The target was a CARDB domain-containing protein from an Acidobacteriota bacterium, and the binder was an 85-residue minibinder. All structures and binding effects described here were predicted by computation, not measured.

Target sequence: MKHLLTTIGLLLLPLAVYAQEAPGVVGSIYPTQLVRGQSNVLHLALGRNNPVKALEFTPADGITVTRTDSRDLNQGSVWWEFTVNVAPNAAPGPRQLVVVQERGRTAPATLTIPDHLPALSNLRVAAAQVNRPTVDVQVNASNPGGKFNDAPYIWFLLSCGPQPEMGVVRGKVDGAMIRASIPNPRTLQDKAAAPSTGTHCDLQLRATDDSNIDSNTATVTFDFTP

Starting binder sequence: MIFPILLDGGHVEIDIFDDEEDDDDDDDRFTFTLFIKGKPDEEEVEALLRQLVKEYPDPRAIVAKMEPDPWDDGMTFVKLEIEIL

Predicted complex (target, then binder):
Amino acid sequence: MKHLLTTIGLLLLPLAVYAQEAPGVVGSIYPTQLVRGQSNVLHLALGRNNPVKALEFTPADGITVTRTDSRDLNQGSVWWEFTVNVAPNAAPGPRQLVVVQERGRTAPATLTIPDHLPALSNLRVAAAQVNRPTVDVQVNASNPGGKFNDAPYIWFLLSCGPQPEMGVVRGKVDGAMIRASIPNPRTLQDKAAAPSTGTHCDLQLRATDDSNIDSNTATVTFDFTP
Amino acid sequence: MIFPILLDGGHVEIDIFDDEEDDDDDDDRFTFTLFIKGKPDEEEVEALLRQLVKEYPDPRAIVAKMEPDPWDDGMTFVKLEIEIL
């Protein structure tokens, strides 16, 4: 395990140096799916001083970009935001995205228009006690047209104060429900702060299915108890 | 890649702590601290998390917390804890 930590650190360092100075490469892209019949907010990172002129999708049918915004990041990269509408009848499947910039074109990135959407509902807290290592939750899940494995990835945003925690855990499928254990904020702490009784939190979850398709976001609020 | 955004103008400090008080409880946990110039938003951190899961198979959990550097208002710590199956 200790050499794995060193390996992870070494991999992160080369990626940082390479990606910082590679024009024409789409840096970060999120999300990687475009849902039919709705407006999607697509984020991506590009190099500085090279404005985006257009997004080109292949195939292009059913896709319209209706808004383009950007903000500079820390003197090197530009975080772009696009509002991308996908027609309700757009054909599902992969889409190649090329970003056309004032100077050049990016390599293609793959996005997916899903043919199905996993649905989460009725997210609820089963246990949120200050002395437990996790917040235990359960959510109803349905996935017509798709499958969850026994331990799907569960993406979470836990806001118990001004600085949220984000992450991924492995859920556990139990019939028509998924159960998940979200680490209590103290498990990340430098030994300084843990939630106290009455701490108010907001939790958001999404589940990823076997086809790498994300569900809707389910939400719940709760207070920590003794 | 999220890394050009998060590391532009910053640096990476890797804390190699696998044990603090109890070896048996912490053998499968690793923490990293990234020193990042600026304030990454939630979508940037989500993109990082998605990349980590793609590149490092089958993590049991990954948790990220962004904390402002108390010594430098222009810097953010991104503290990552990774648990492995």

The site lay mostly on the target's β-strands. The binder's second helix rested against target Y30, W79, Y153 and W155, with charged R71, R206 and D214 nearby, while its third strand paired with the target backbone from M166 to R170. Each mutant carried several binder substitutions and was compared with the parent sequence, meaning the best design up to that point.

D8H+E42M+R50N was predicted to be strongly deleterious. In a binder loop, H8 packed against target A45 and S77 but lacked the aspartate's hydrogen bond to the S77 backbone. On the second helix, M42 still touched target M166, while the short, neutral N50 kept W155 but lost Y30 and the salt bridge to D214. The lost polar contacts may have contributed, although the pose also moved.

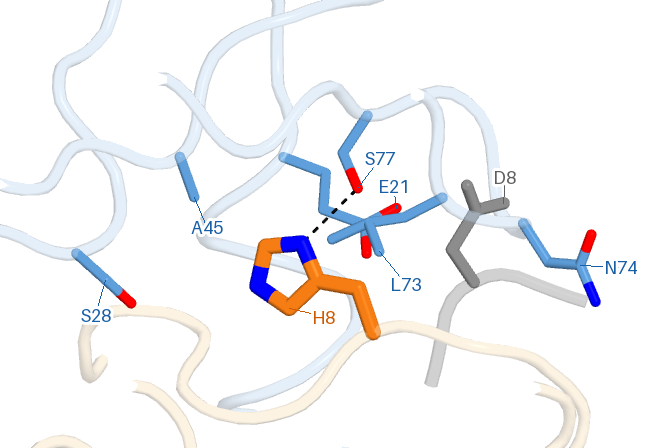
D8H near target A45, N74 and S77, with the old binder overlaid on the new pose, the old side chain in gray, the new in orange and target residues in blue. Dashes in these pictures mark polar contacts in a single prediction; the text counts only contacts that most of the models share.

I5V+A47F+R50K+V53A scored far below the parent sequence. K50 preserved the salt bridge to target D214 but no longer lay against Y30 or W155. The smaller V5 left target L73 and W79, and A53 barely reached Y153. F47 added contact with target S28 and Y30, but the overall result suggested that keeping a charge could not compensate for lost aromatic packing.

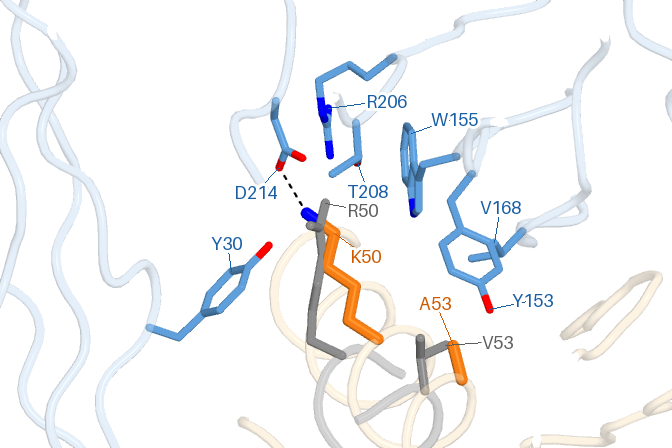
R50K and V53A with target Y30, Y153, W155 and D214.

For E42D+E44R+V45L+R50I, a large reduction in affinity was expected. I50 retained packing on target Y30 and W155 but could not pair with D214. R44 touched target L73 and W79, but its reversed charge ended the salt bridge to R71. D42 and L45 both remained on target M166. Removing ion pairs along the helix was a plausible cost.

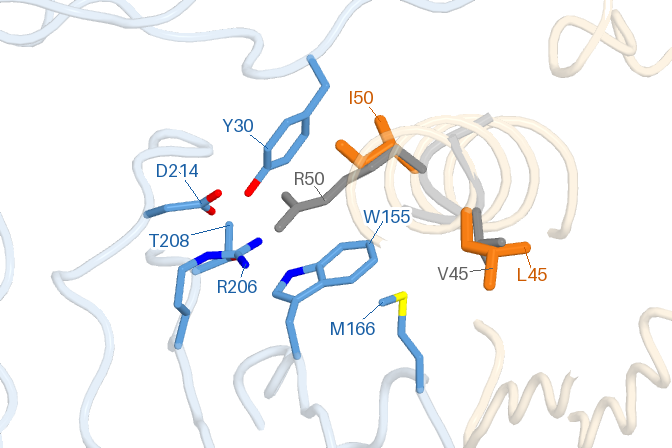
R50I and V45L with target Y30, W155, M166 and D214.

F3M+E44V+R50I was predicted to weaken binding greatly. Neither M3, in the first helix, nor V44 held a steady contact, whereas E44 had engaged target R71 and W79. I50 touched only target W155. Once more, hydrophobic side chains had displaced the helix's links to R71 and D214.

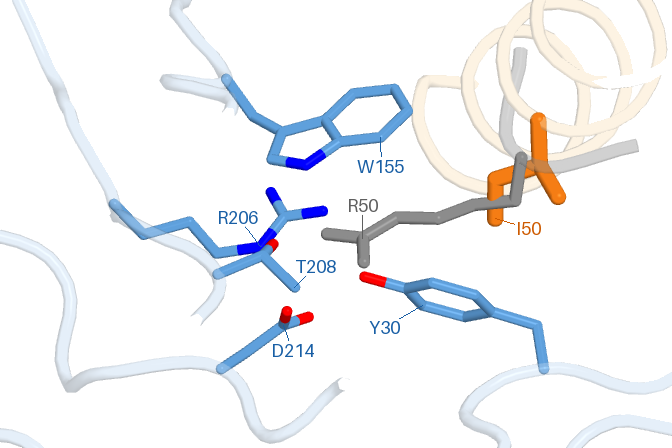
R50I with target Y30, W155, R206 and D214.

E44Q+A47M+L49V+K65Q was expected to enhance affinity and became the parent sequence. A47 had scarcely reached target Y30, but the long, flexible M47 packed on S28, Y30 and W79. V49 lay against target W155, where leucine had touched M166 and G167. Q44 gave up the salt bridge to target R71, and on the third strand Q65 exchanged one with E165 for a hydrogen bond to the Q163 backbone. Better filling of the aromatic surface may have outweighed those losses, but no substitution was tested alone.

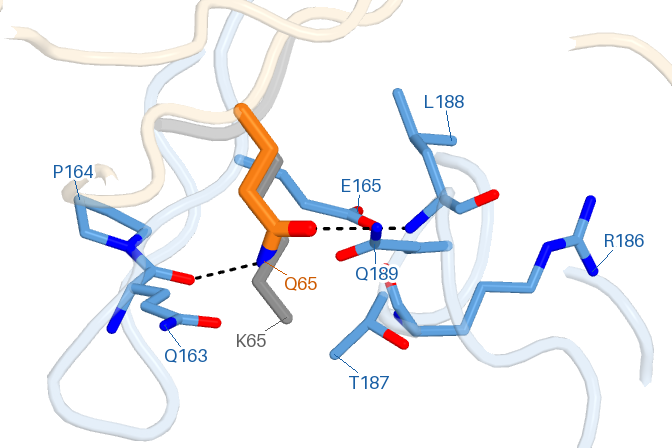
K65Q with target Q163, P164 and E165.

V49I+R50V+E55G+A61Y was predicted to be highly deleterious. I49 added contact with target M166, and Y61 covered V169 and P183. However, V50 lost the salt bridge to target D214, and G55 lost contact with L15. Valine and glycine also favor helices less than the residues they replaced, so the second helix itself may have suffered.

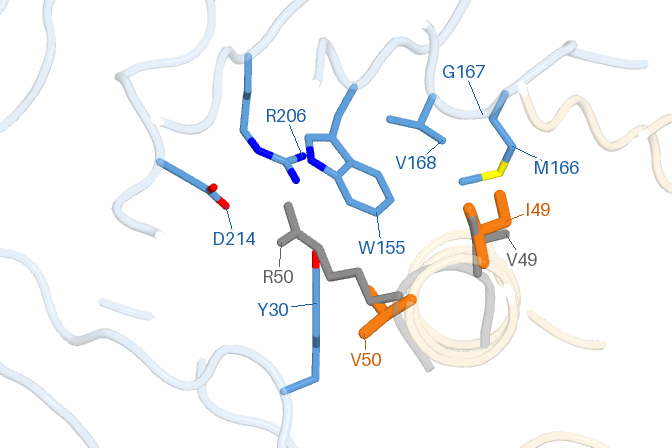
V49I and R50V with target W155, M166 and D214.

D19I+E42D+A61Q scored above the parent sequence and replaced it. On the third strand, Q61 packed on target V169, which alanine had only grazed. The shorter D42 drew back from target P164 and M166, and position 19 made no steady contact before or after. As the pose shifted, the binder loop containing H11, E13 and I14 gained contacts with target S28, A45 and Q75, respectively. The predicted benefit may therefore have been partly indirect.

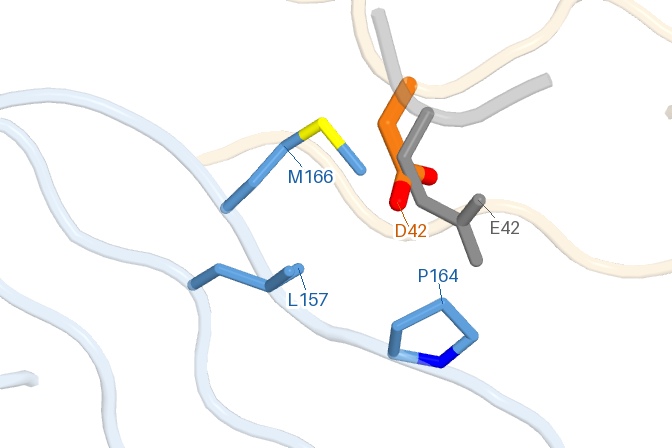
E42D with target L157, P164 and M166.

H11Q+A64V+K79H was predicted to be neutral, and the parent sequence was kept. Q11 traded a backbone hydrogen bond with target S28 for packing on G27. V64 preserved the strand pairing with target M166 and added packing there, while H79, on the fourth strand, exchanged a salt bridge to D190 for contact with L188. Gains and losses apparently balanced.

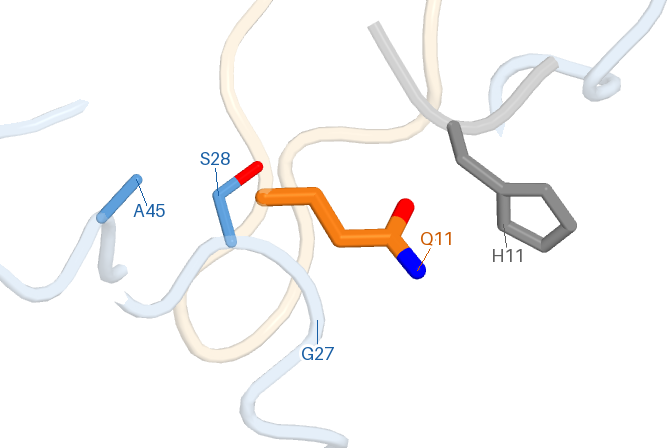
H11Q near target G27, S28 and A45, with the old binder overlaid on the new pose.

E13D+A64L+E81V scored about level with the parent sequence and was not retained. The shorter D13 left target A45, L73 and S77 and hydrogen-bonded to S28 instead. Position 81 remained marginal, near target L188. L64, like valine, kept the pairing with target M166, consistent with a bond that depended on the backbone and allowed larger side chains.

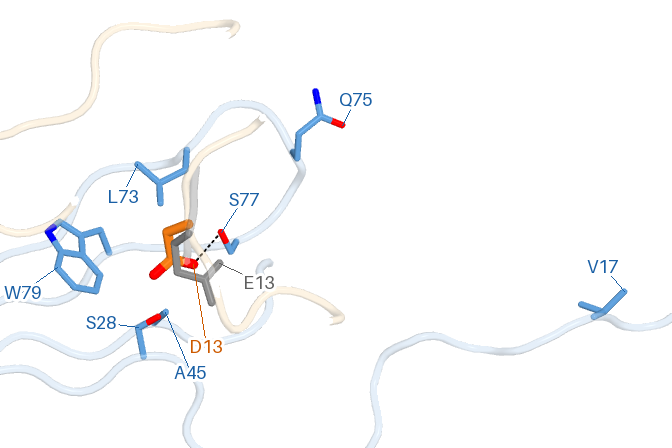
E13D with target S28, A45, L73 and S77.

I16V+Q61K+I62E was predicted to be severely deleterious. The complex could not be modelled with confidence, so its contacts were unknown. In the parent sequence, I16 had only brushed target Q75, Q61 had lain on V169, and I62 had both paired with and packed on V168. Placing a charged glutamate against that valine was one possible cause.

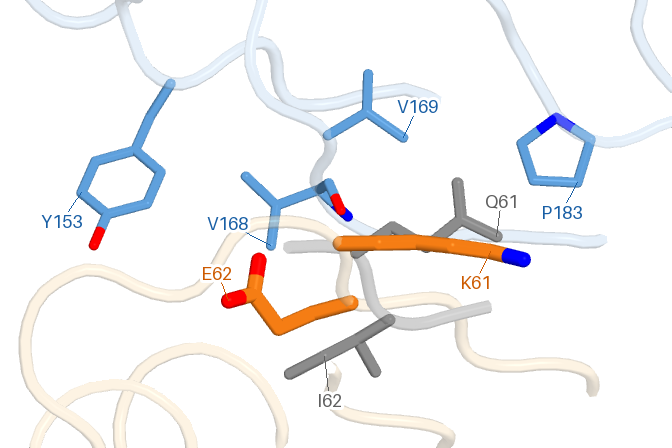
I62E and Q61K with target Y153, V168 and V169.

V12Y+E20F+V53S+Q61Y was expected to reduce affinity. Y12 barely met target S28, F20 had no steady contact, and Y61 extended from V169 to P183. The evident loss was on the helix, where the small, polar S53 only grazed the target Y153 ring that valine had packed against. Together with the V53A mutant, this suggested a need for hydrophobic bulk there.

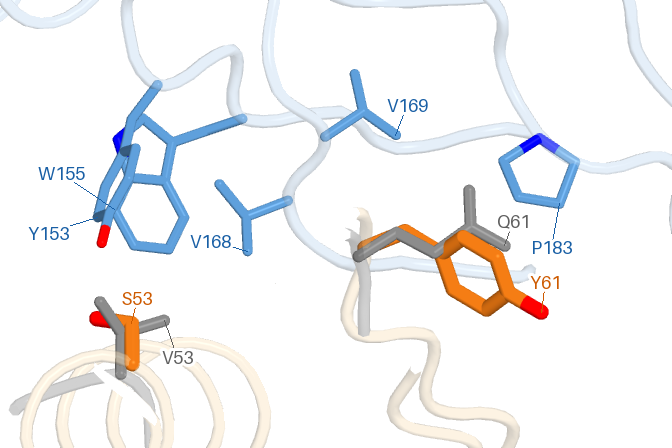
Q61Y and V53S with target Y153, W155, V169 and P183.

L6S+D18A+K79N was predicted to leave binding essentially unchanged and was not carried forward. Positions 6 and 18 had no steady contact in either form. N79 lost the salt bridge to target D190 and barely reached Q189. With little else changing at the interface, that ion pair appeared dispensable.

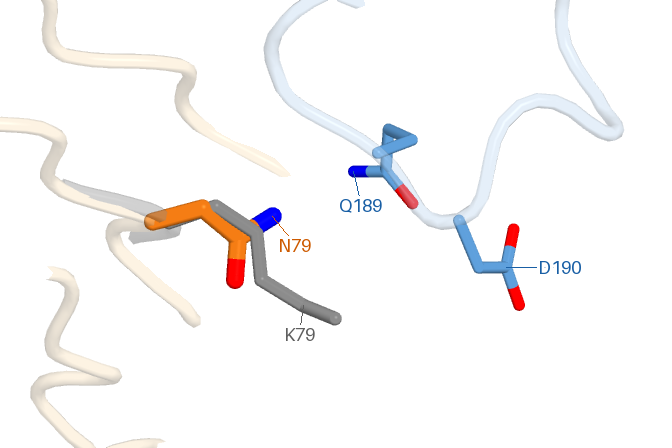
K79N with target Q189 and D190.

E20Y+E21D+D42L+Q61E also scored near the parent sequence, which stayed in place. Positions 20 and 21 made no lasting contact. L42 packed more fully on target L157 and M166, and E61 moved from V169 to P183. Leucine suited that hydrophobic patch chemically, but the mutant gained no net predicted advantage.

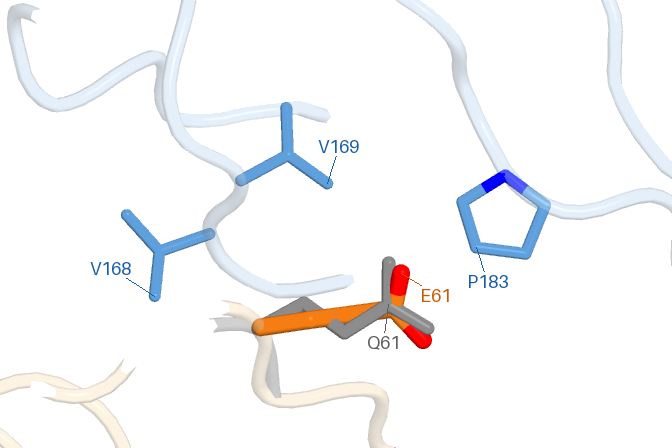
Q61E with target V168, V169 and P183.

D22Q+K39D+I62M+Q65V was predicted to weaken binding. In the binder's loops, Q22 lost a hydrogen bond to target Q189, and D39 lost a faint contact with R71. V65 added target E165 to its contact with L188. M62 kept the backbone pairing with target V168 but not the side-chain packing, suggesting that the branched isoleucine fitted better, though the other losses could also have mattered.

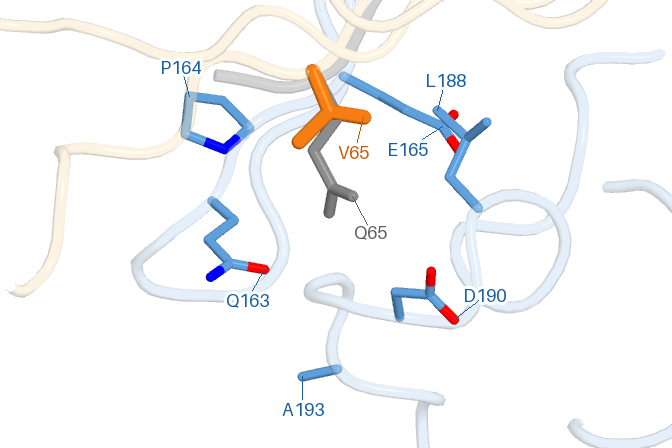
Q65V with target E165 and L188.

The predicted effect of E13T+R50Q+M66V was neutral, so the parent sequence stood. T13 lost the hydrogen bond to target S77 but kept A45 and L73, reached W79 and bonded through its backbone to Q75. V66 extended the strand pairing to target P164. Q50 lost the salt bridge to target D214 and a hydrogen bond to Y30, yet still packed on Y30 and W155. Arginine was thus replaceable in this setting, perhaps because the gains elsewhere compensated.

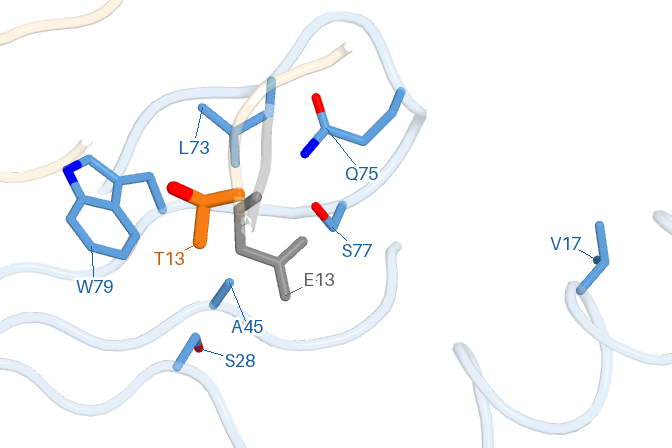
E13T with target A45, L73, Q75, S77 and W79.

E13Q+K39R+D42E was expected to have little effect on affinity and was set aside. Q13 touched target A45 and S77 without the glutamate's hydrogen bond, and R39 only skimmed Q75. E42 restored packing around target P164 and M166. Reversing E42D without a net penalty suggested that the aspartate had not been essential to the earlier predicted gain.

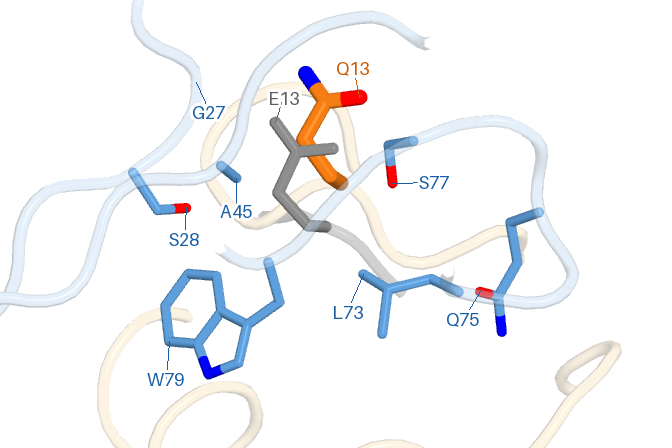
E13Q with target A45, L73 and S77.

E43L+R50F+Q65N scored below the parent sequence. On the helix, L43 kept target Y30 and H43 and added W79, but F50 retained only W155, losing Y30 and D214. The shorter N65 slipped off target L188, and the shifted pose broke hydrogen bonds from binder D41 and Q44. A phenyl ring apparently could not supply arginine's combination of packing and polar bonding.

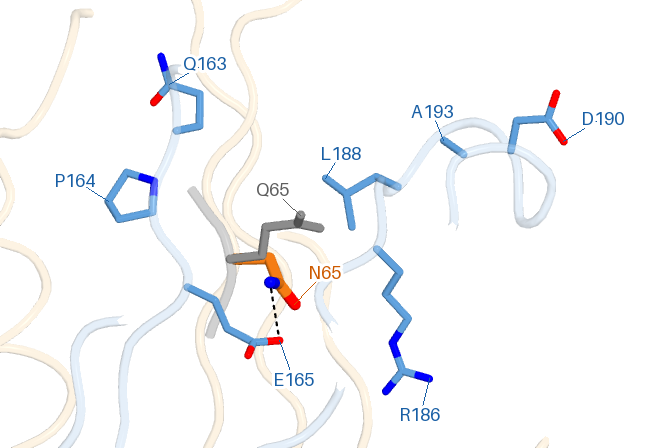
Q65N with target P164, E165, R186 and L188.

G9V+E13A+V63R was predicted to be neutral and was not adopted. V9, like glycine, had no steady contact, and A13 touched target W79 in place of A45, L73 and S77. R63 left target F156 but kept P183 and L188, adding a salt bridge to E165 and a hydrogen bond to the N184 backbone. Repulsion from nearby target R186 and lost contacts elsewhere may have offset these gains.

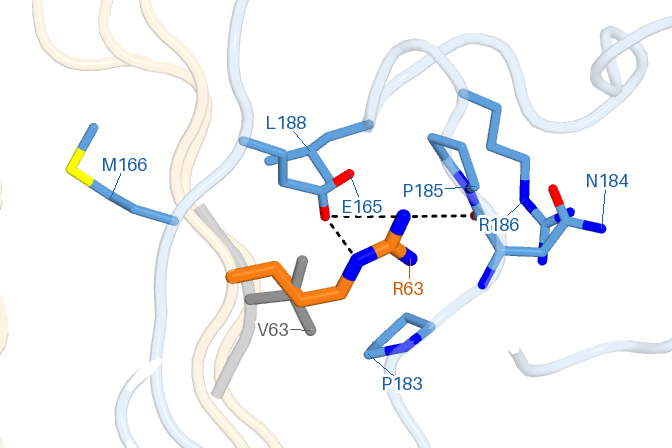
V63R with target E165, P183, N184, R186 and L188.

The best design overall was the starting binder with D19I+E42D+E44Q+A47M+L49V+A61Q+K65Q. It scored above the start, and its interface was predicted with confidence.

Final binder sequence: MIFPILLDGGHVEIDIFDIEEDDDDDDDRFTFTLFIKGKPDDEQVEMLVRQLVKEYPDPRQIVAQMEPDPWDDGMTFVKLEIEIL

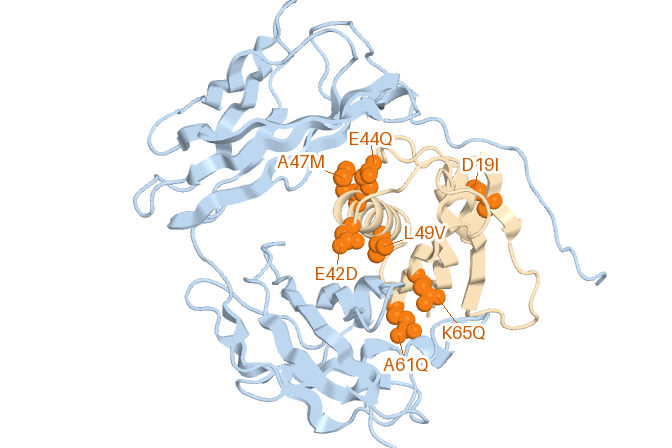
The final complex, with the target in pale blue, the binder in pale orange and side chains that differ from the start as orange spheres.

The predictions favored a binder whose helix covered the target's aromatic surface and whose strand paired with the target's own. On the helix, they favored methionine at 47 against target Y30 and W79, valine at 49 against W155, and valine at 53 against Y153. Binder E46 and R50 complemented target R206 and D214, and D41 and Q44 supplied polar partners for R71. Arginine was the best-supported choice at 50, where only glutamine appeared in a mutant with no predicted penalty.

On the strand, the predictions favored keeping the backbone bonds from binder 62 and 64 to target V168 and M166, with isoleucine at 62 and glutamine at 61 beside V169. Binder positions 13, 42, 64 and 79 tolerated varied side chains. The changes to avoid, all judged from combined substitutions, were a hydrophobic residue at 50, a smaller one at 53 and the replacement of I62.